Engineer: The target is RHINO, from the melanogaster subgroup. Binder residues carry the prefix H: or L:, target residues carry none, and each chain is numbered sequentially.
Target sequence: GSTKPFGVNRGLDLDKILHCYQMNDDLFMFVTWKGCSSIDAVHINDIKEAYPLQIIKYFESLRIIVPKGSGSGSGSGS
Starting antibody Fv, heavy and light variable domains: VH: EVQLVESGGGLVQPGGSLRLSCAASGFTISDYAMHWVRQAPGKGLEWVAGIWLEEDEIYYADSVKGRFTISADTSKNTAYLQMNSLRAEDTAVYYCARTEGGGSPFLAYWGQGTLVTVSS VL: DIQMTQSPSSLSASVGDRVTITCRASQDIYKFLAWYQQKPGKAPKLLISWASSLQSGVPSRFSGSGSGTDFTLTISSLQPEDFATYYCQQANVYPLTFGQGTKVEIK

Predicted starting complex, target first:
């Protein structure tokens, strides 16, 4: 059968991480690829070994939002 | 309360132009992805365009690329769809929609829609 | 682009029936699948996101299941207000794409 290109299987360099979406223990990153017009939602485990610096830079760029009056550890929703 | 109100639909000749507006209230549009989805009479749903203001990203369906332009004015909390070179197949109800939030791609809030008719 | 194929295109059912609608994606979309309900003259309403997560205010008789390529929407006991058209939609890869819809009619 034909291979359907998606994520790293496109064989393209990562362009940009737009935002992320977390469901339970799974974290997906919406990413673009150089030379491709698609936006893919890729599991972080599928890109973290190839693109660790871009992932670090993405998280460093996020604005830190101070949680409202919760009694437990801080969580950022942005 | 989250509300989306579309306006600007109407009857237009082929080759003409229209600008649709989507006035948002109850949230700040720069915090969410905003989308346009259309539905031709008696047909299913077709995604048209999306805008991510914070990320400065815009994406279009191939069927409208080069003819439609999505934009937003954050001071008016309003998204727009400029439609140029309109064709008969662009006839549809156009909905604007907002995602759930938290990076979700799912379209949780929809306006009532505005009808665009492209006819000679 | 990812093609979404719904089955059946339409069905007739009676109040109280169990209704099952399927949706198949042309490639693995994880659980990036939503179900919408649309009544004539109205905007679509999001029922289920992430394949199985019920939206606030949606009755518990609606449920979603599946991952990968095969997904199911189930209405356990059809009510009069459930006669509508249902659409699945994938959100794993842009452009976002919808199934062609399933019309649920009164028998």
């Amino acid at each position: 059968g034909s291979t359907k290109p998606f994520g790293v299987n496109r064989g393209l360099d990562l362009d940009k991480i737009l935002h992320c979406y977390q469901m339970n223990d799974d974290l997906f990153m919406f990413v673009t690829w150089k030379g491709c017009s698609s936006i893919d939602a890729v599991h972080i485990n599928d890109i973290k070994e190839a693109y660790p610096l871009q992932i670090i830079k993405y998280f460093e760029s996020l604005r830190i939002i101070v949680p409202k009056g919760s009694g437990s550890g801080s969580g950022s929703g942005s | 309360e989250v509300q989306l109100v579309e306006s600007g639909g109407g009857l237009v000749q082929p080759g003409g132009s229209l600008r649709l507006s989507c006035a948002a209230s109850g949230f700040t549009i720069s915090d969410y992805a905003m989308h346009w989805v259309r539905q031709a009479p008696g047909k299913g749903l077709e995604w048209v365009a999306g805008i991510w203001l914070e990320e400065d990203e815009i994406y279009y369906a191939d069927s409208v690329k080069g003819r439609f332009t999505i934009s937003a004015d954050t001071s008016k909390n309003t998204a727009y769809l400029q439609m140029n070179s309109l064709r008969a197949e662009d006839t549809a109800v156009y909905y604007c929609a907002r995602t759930e939030g938290g990076g979700s791609p799912f379209l949780a809030y929809w306006g009532q829609g505005t009808l665009v008719t492209v006819s000679s | 682009d990812i093609q979404m194929t719904q089955s059946p295109s339409s069905l007739s059912a009676s109040v109280g029936d169990r209704v099952t609608i399927t949706c198949r994606a042309s490639q693995d979309i994880y659980k990036f699948l939503a179900w919408y309900q649309q009544k004539p003259g109205k905007a679509p309403k999001l029922l289920i996101s992430w394949a199985s997560s019920l939206q606030s205010g949606v009755p518990s008789r609606f449920s979603g299941s599946g991952s990968g390529t095969d997904f199911t929407l189930t209405i356990s006991s059809l009510q009069p207000e459930d006669f509508a058209t249902y659409y699945c939609q994938q959100a794993n890869v842009y452009p976002l794409t919808f199934g062609q819809g399933t019309k649920v009619e009164i028998k």
Structures and binding outcomes alike are computed: they are plausible estimates from a structure prediction model, and nothing here has been measured. The first candidate is L:V93L, in CDR-L3. How does it do?

Analyst: It is predicted to destabilize the complex by a large margin, so the starting design remains the baseline. L:V93 packs against the target's F6, and the leucine still does. Two backbone hydrogen bonds even appear, from H:G103 to H19 and from L:Y94 to S38. The contacts therefore don't explain the drop; leucine's extra bulk may be poorly tolerated.

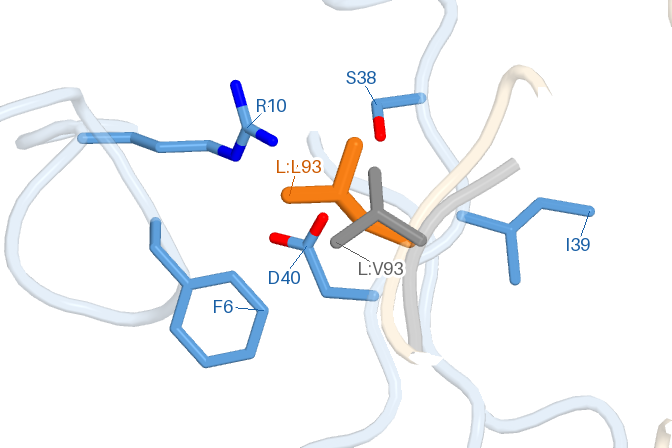
L:V93L in close-up, with the old side chain in gray, the new one in orange and target residues F6, S38 and I39 among those in blue. In every panel, a dashed line is a polar contact in that particular model; the text counts only contacts that most of the models share.

Engineer: Next door in CDR-L3, what about L:Y94V?

Analyst: This one ranks better and becomes the baseline, so V94 is carried forward. The tyrosine packs on the target's F30 and I39 and shares a backbone-to-backbone hydrogen bond with I39. Valine gives up F30 but keeps both I39 contacts, and its backbone also bonds to S38. The whole pose shifts: H:E55 now hydrogen-bonds to H19 and H:Y59 reaches S38, though H:E57 comes near the like-charged D15. A smaller hydrophobic side chain probably suits I39 while letting the chains settle differently.

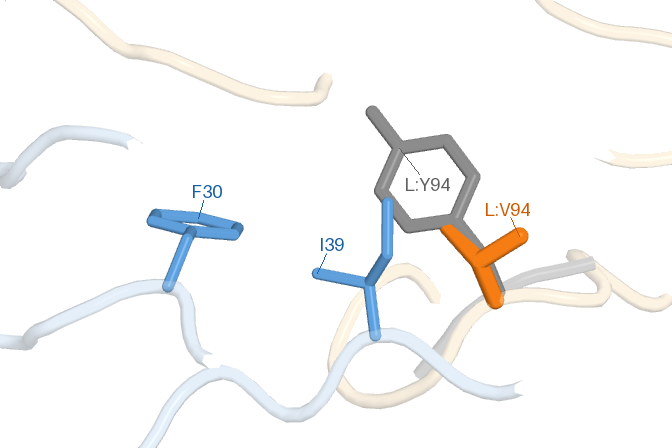
L:Y94V beside the target's F30 and I39.

Engineer: Now a triple candidate: H:E55F in CDR-H2, H:G103Y in CDR-H3 and L:V93L again.

Analyst: It is expected to be a much weaker binder, and the baseline stands. In the baseline, H:E55 packs on L18 and hydrogen-bonds to H19, H:G103 only grazes H19, C20, Y21 and F30, and L:V93 covers F6. With the replacements, the model finds no placement it trusts, so there are no new contacts to read. L:V93L alone did badly on the earlier baseline and may account for much of this; phenylalanine at H:55 also cannot make glutamate's side-chain hydrogen bond. The three effects remain unseparated.

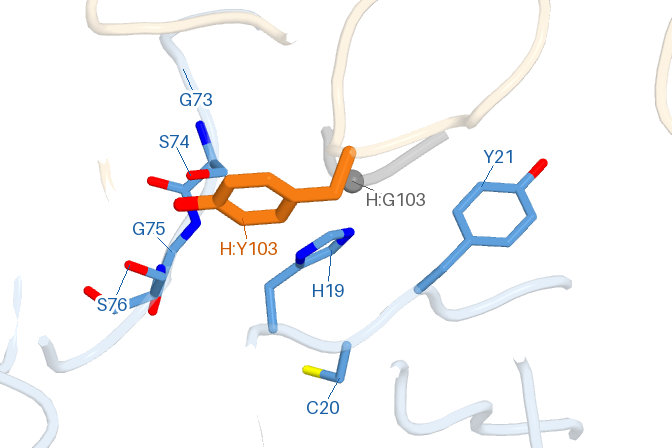
H:G103Y laid onto the earlier design's pose, near the target's H19, C20 and Y21.

Engineer: Another triple: H:E55A, L:N92S and L:V94L.

Analyst: Far worse in the predicted ranking, so none of it is kept. L:N92 packs on F6, pairs backbone-to-backbone with A41, and uses its side chain to hydrogen-bond to A41's backbone. L:V94 holds I39 and S38. The model loses confidence in the pose, which hides what replaces these contacts. Alanine at H:55 would give up the polar group that reaches H19, but the blame cannot be assigned to any one replacement.

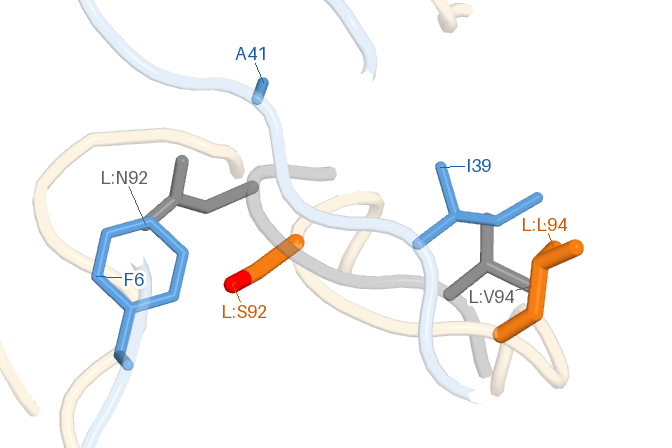
L:V94L and L:N92S near the target's F6, I39 and A41.

Engineer: Then a single replacement in CDR-L1, L:F32M.

Analyst: It ranks about level with the baseline, which is left unchanged. The phenylalanine packs on Y21, F28, F30 and A41, while methionine keeps only Y21 and F28. Elsewhere, H:E55 trades its bond to H19 for a backbone bond to K16, H:F106 packs on Y21, and L:Y30 bonds to the backbone of H43. Methionine is also hydrophobic, which may be why the exchange comes out even.

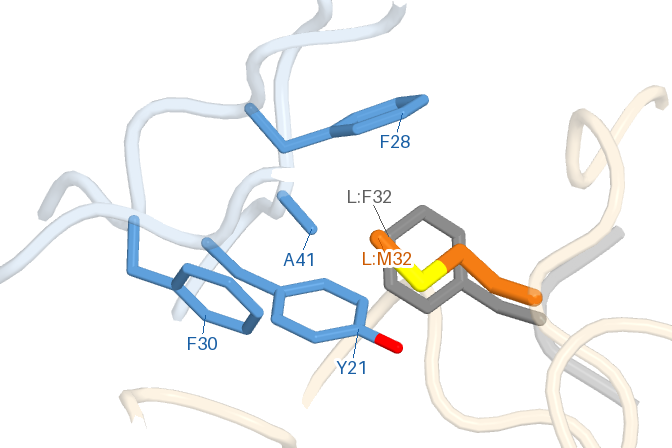
L:F32M against the target's Y21, F28, F30 and A41.

Engineer: Also in CDR-L1, what does L:Y30A do?

Analyst: It is predicted to destabilize the complex severely, and the baseline holds. L:Y30 packs on the target's F6 and F28 and hydrogen-bonds to D46. No reliable pose emerges with alanine, but the chemistry offers a likely reason: the replacement removes both the aromatic ring and the hydroxyl.

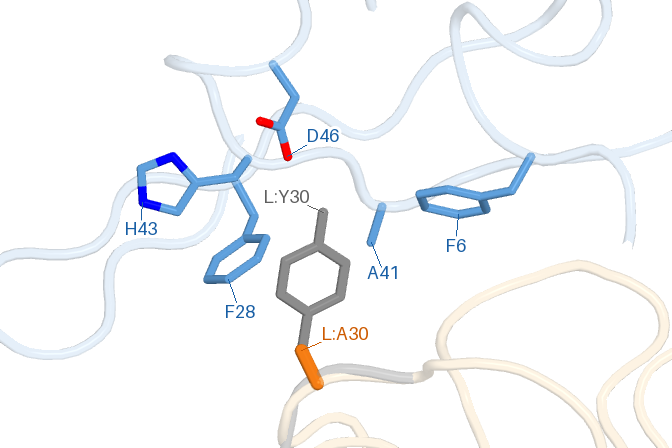
L:Y30A laid onto the earlier design's pose, near the target's F6, F28 and D46.

Engineer: Suppose the ring is enlarged instead: L:Y30W, together with H:E54N in CDR-H2 and H:F106V in CDR-H3.

Analyst: This candidate, too, is expected to bind far more weakly, and it is dropped. Tryptophan still packs on F28 but loses F6 and the bond to D46; it is aromatic, yet lacks tyrosine's hydroxyl. H:E54 has no steady target contact before or after, and H:F106 gives up only a glancing touch on Y21. Further off, H:E55 swaps its H19 bond for a backbone bond to K16, and L:Q27 leaves K4. The position 30 losses look most telling, though the combination does not prove it.

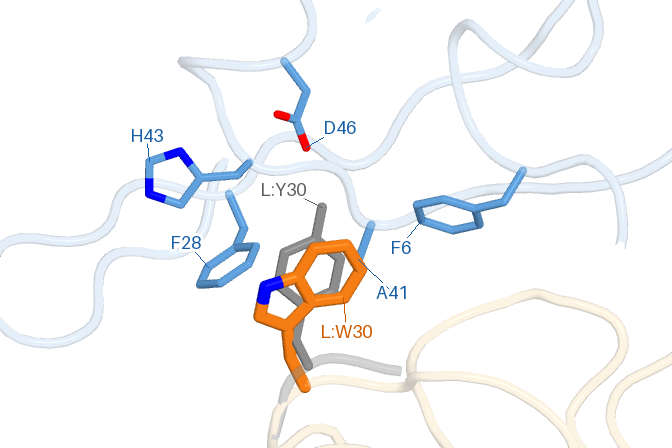
L:Y30W near the target's F6, F28, H43 and D46.

Engineer: Next, H:F106Y, L:N92K and L:V94L together.

Analyst: It ranks far worse, leaving the baseline as it is. The three starting points are H:F106's slight touch on Y21, L:N92's contacts with F6 and A41, and L:V94's hold on I39 and S38. Again the model offers no dependable pose. Lysine is longer than asparagine and charged, which may fit poorly beside F6, but its share of the loss cannot be isolated.

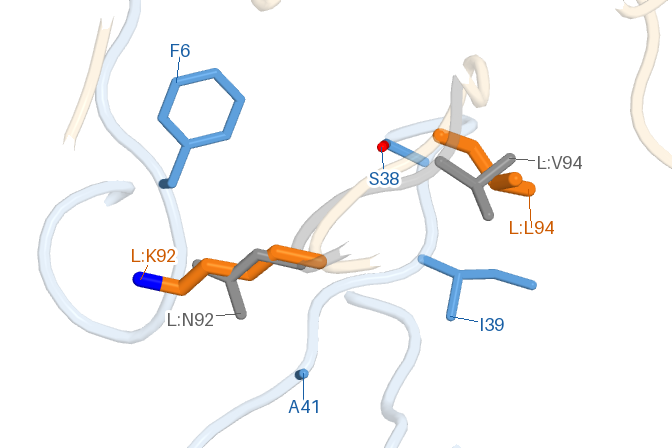
L:N92K and L:V94L near the target's F6, S38, I39 and A41.

Engineer: H:S104T in CDR-H3 is a small change. Does it matter?

Analyst: Greatly, according to the predictions: it is expected to be a much weaker binder, and serine stays. H:S104 packs on the target's Y21, whereas the threonine packs on F30. L:Y30 loses its bond to D46 and L:Q27 its packing on K4, while H:K65 gains a bond to S37. Threonine's added methyl group may be enough to disturb a close fit at Y21.

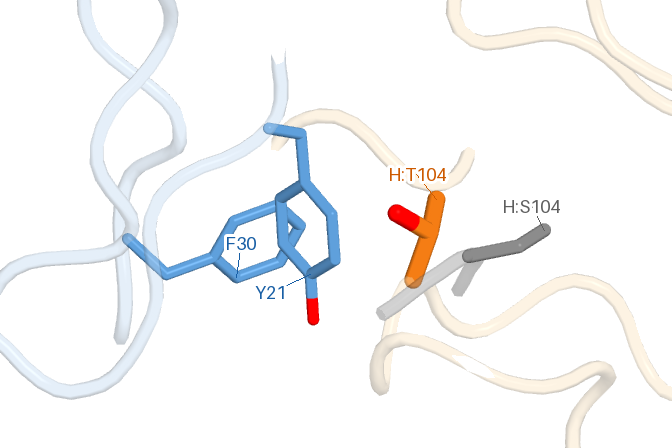
H:S104T beside the target's Y21 and F30.

Engineer: And H:E55L, H:S104L and L:V94M in one candidate?

Analyst: The complex is predicted to be strongly destabilized, and the baseline survives. The residues replaced contact L18 and H19 (H:E55), Y21 (H:S104), and I39 and S38 (L:V94). No pose is trustworthy afterwards. Leucine is bulkier still than the threonine that failed at H:104, so it is a plausible contributor, not a proven sole cause.

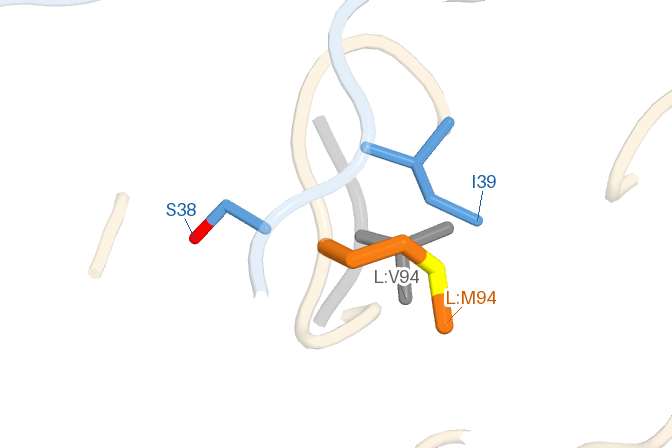
L:V94M near the target's S38 and I39.

Engineer: Now H:Y32V in CDR-H1, H:G103N in CDR-H3 and L:S53K in CDR-L2.

Analyst: Together they rank better, and all three are carried into the new baseline. H:32 has no steady target contact with either residue, and L:53 merely brushes M23 both times. The visible change is at H:103: asparagine packs on H19, and its side chain hydrogen-bonds to the backbone of C20. L:Y30 also gains a bond to the backbone of H43. Asparagine's polar side chain, absent in glycine, may explain the gain, but no candidate tests it alone.

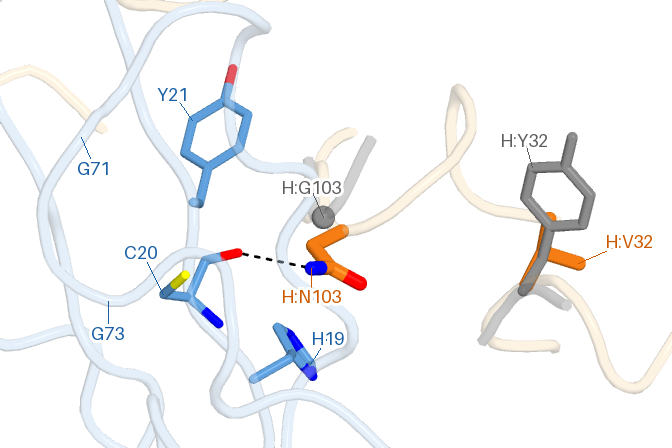
H:G103N and H:Y32V, with the target's H19, C20 and Y21.

Engineer: On that baseline, what about L:P95F in CDR-L3?

Analyst: It is expected to be a far weaker binder and is not kept. L:P95 makes only marginal contact with the target's S37, so the contacts do not explain so large a loss, and the new pose is unreliable. Phenylalanine's much greater size may be the problem.

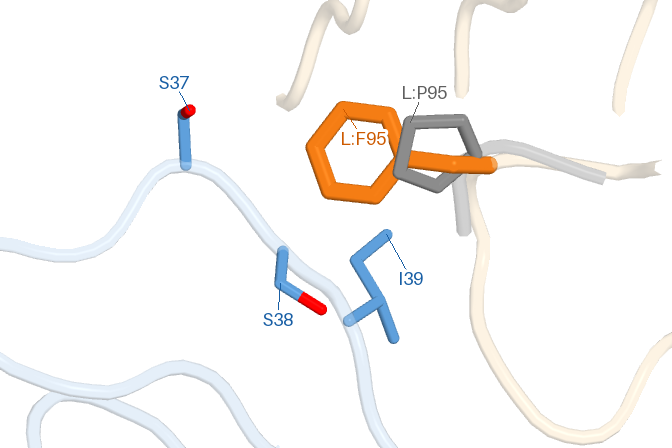
L:P95F laid onto the earlier design's pose, near the target's S37, S38 and I39.

Engineer: L:V94M was tried in company before. How does it do alone?

Analyst: Far worse, so valine remains in the baseline. This isolates the replacement: methionine by itself is predicted to be very damaging here. Valine packs on I39 and makes backbone bonds to I39 and S38; with methionine the model commits to no pose. Both are hydrophobic, so the longer side chain is the likelier difficulty.

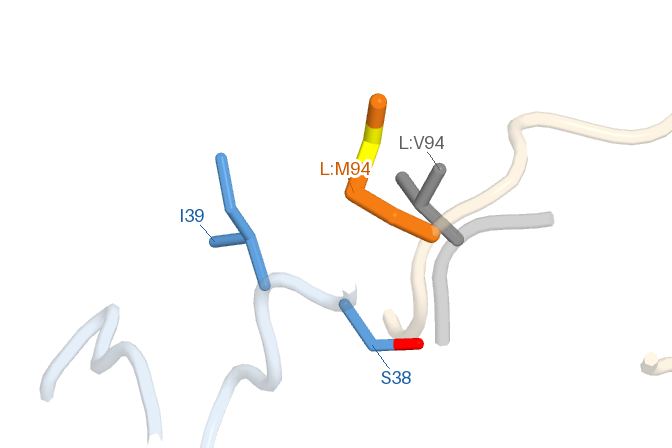
L:V94M near the target's S38 and I39.

Engineer: Next come H:E55L, L:F32I and L:N92R together.

Analyst: The prediction is a much less stable complex, and the baseline is unchanged. H:L55 now merely skims L18 and H19, without glutamate's hydrogen bond. L:I32 keeps F28 but loses Y21, F30 and A41. L:R92 retains both hydrogen bonds to A41 and packs on it, but leaves F6. L:I2 and L:Q27 move onto F6 as L:Y30 departs. Lost polar and aromatic contacts may outweigh these gains, with no single culprit identifiable.

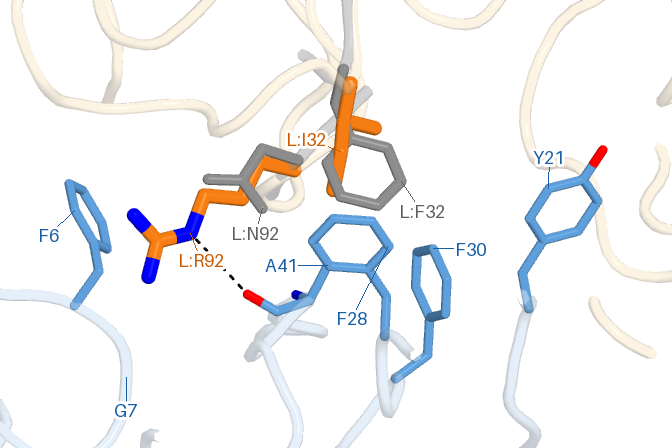
L:N92R and L:F32I near the target's F6, Y21, F28, F30 and A41.

Engineer: And H:E55R, H:Y59R and L:V94P?

Analyst: It ranks far worse, and the baseline keeps its place. H:E55 serves L18 and H19, H:Y59 packs on S37, S38 and I39, and L:V94 relies on its backbone bonds. No confident arrangement replaces them. Arginine reverses the charge at H:55 and puts a charge where an aromatic ring sat at H:59; either could hurt, as could proline, and the candidate cannot separate them.

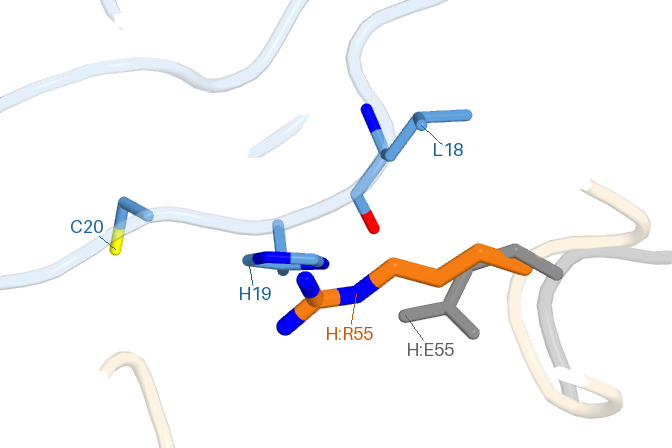
H:E55R laid onto the earlier design's pose, near the target's L18, H19 and C20.

Engineer: Which design is best overall?

Analyst: The baseline carrying L:Y94V and H:Y32V/H:G103N/L:S53K, which is predicted to be a far stronger binder than the start.
Best design: VH: EVQLVESGGGLVQPGGSLRLSCAASGFTISDVAMHWVRQAPGKGLEWVAGIWLEEDEIYYADSVKGRFTISADTSKNTAYLQMNSLRAEDTAVYYCARTEGGNSPFLAYWGQGTLVTVSS VL: DIQMTQSPSSLSASVGDRVTITCRASQDIYKFLAWYQQKPGKAPKLLISWASKLQSGVPSRFSGSGSGTDFTLTISSLQPEDFATYYCQQANVVPLTFGQGTKVEIK

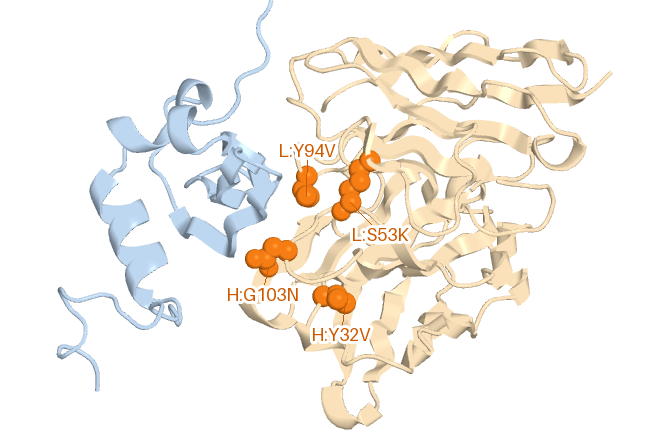
The whole final complex, with the target in pale blue, the binder in pale orange, and side chains that differ from the start as orange spheres.

Engineer: What does this target want from a binder?

Analyst: The predictions favor a snug, largely hydrophobic light-chain surface with a few well-placed polar groups. At L:30, keep tyrosine: its ring covers F6 and F28 and its hydroxyl suits D46. Alanine alone fails, and tryptophan fails in company. At L:94, use compact valine against I39; tyrosine and methionine are each worse in direct comparison. Keep L:V93 on F6 and L:P95 near S37, since a larger residue at either is costly. L:32 needs a hydrophobic side chain, with phenylalanine and methionine about equal.

On the heavy chain, keep serine at H:104 by Y21, where even threonine is costly. Asparagine at H:103 is promising for H19 and C20, though its benefit is not isolated. Glutamate at H:55 and asparagine at L:92 look worth keeping, but their replacements failed only in combinations. H:E57, which forms a salt bridge with K16, H:P105 on Y21 and F30, and L:W50 on M23 and F28 were never varied, so their importance is inferred from contacts alone. Above all, avoid adding bulk at L:93, L:94, L:95 or H:104.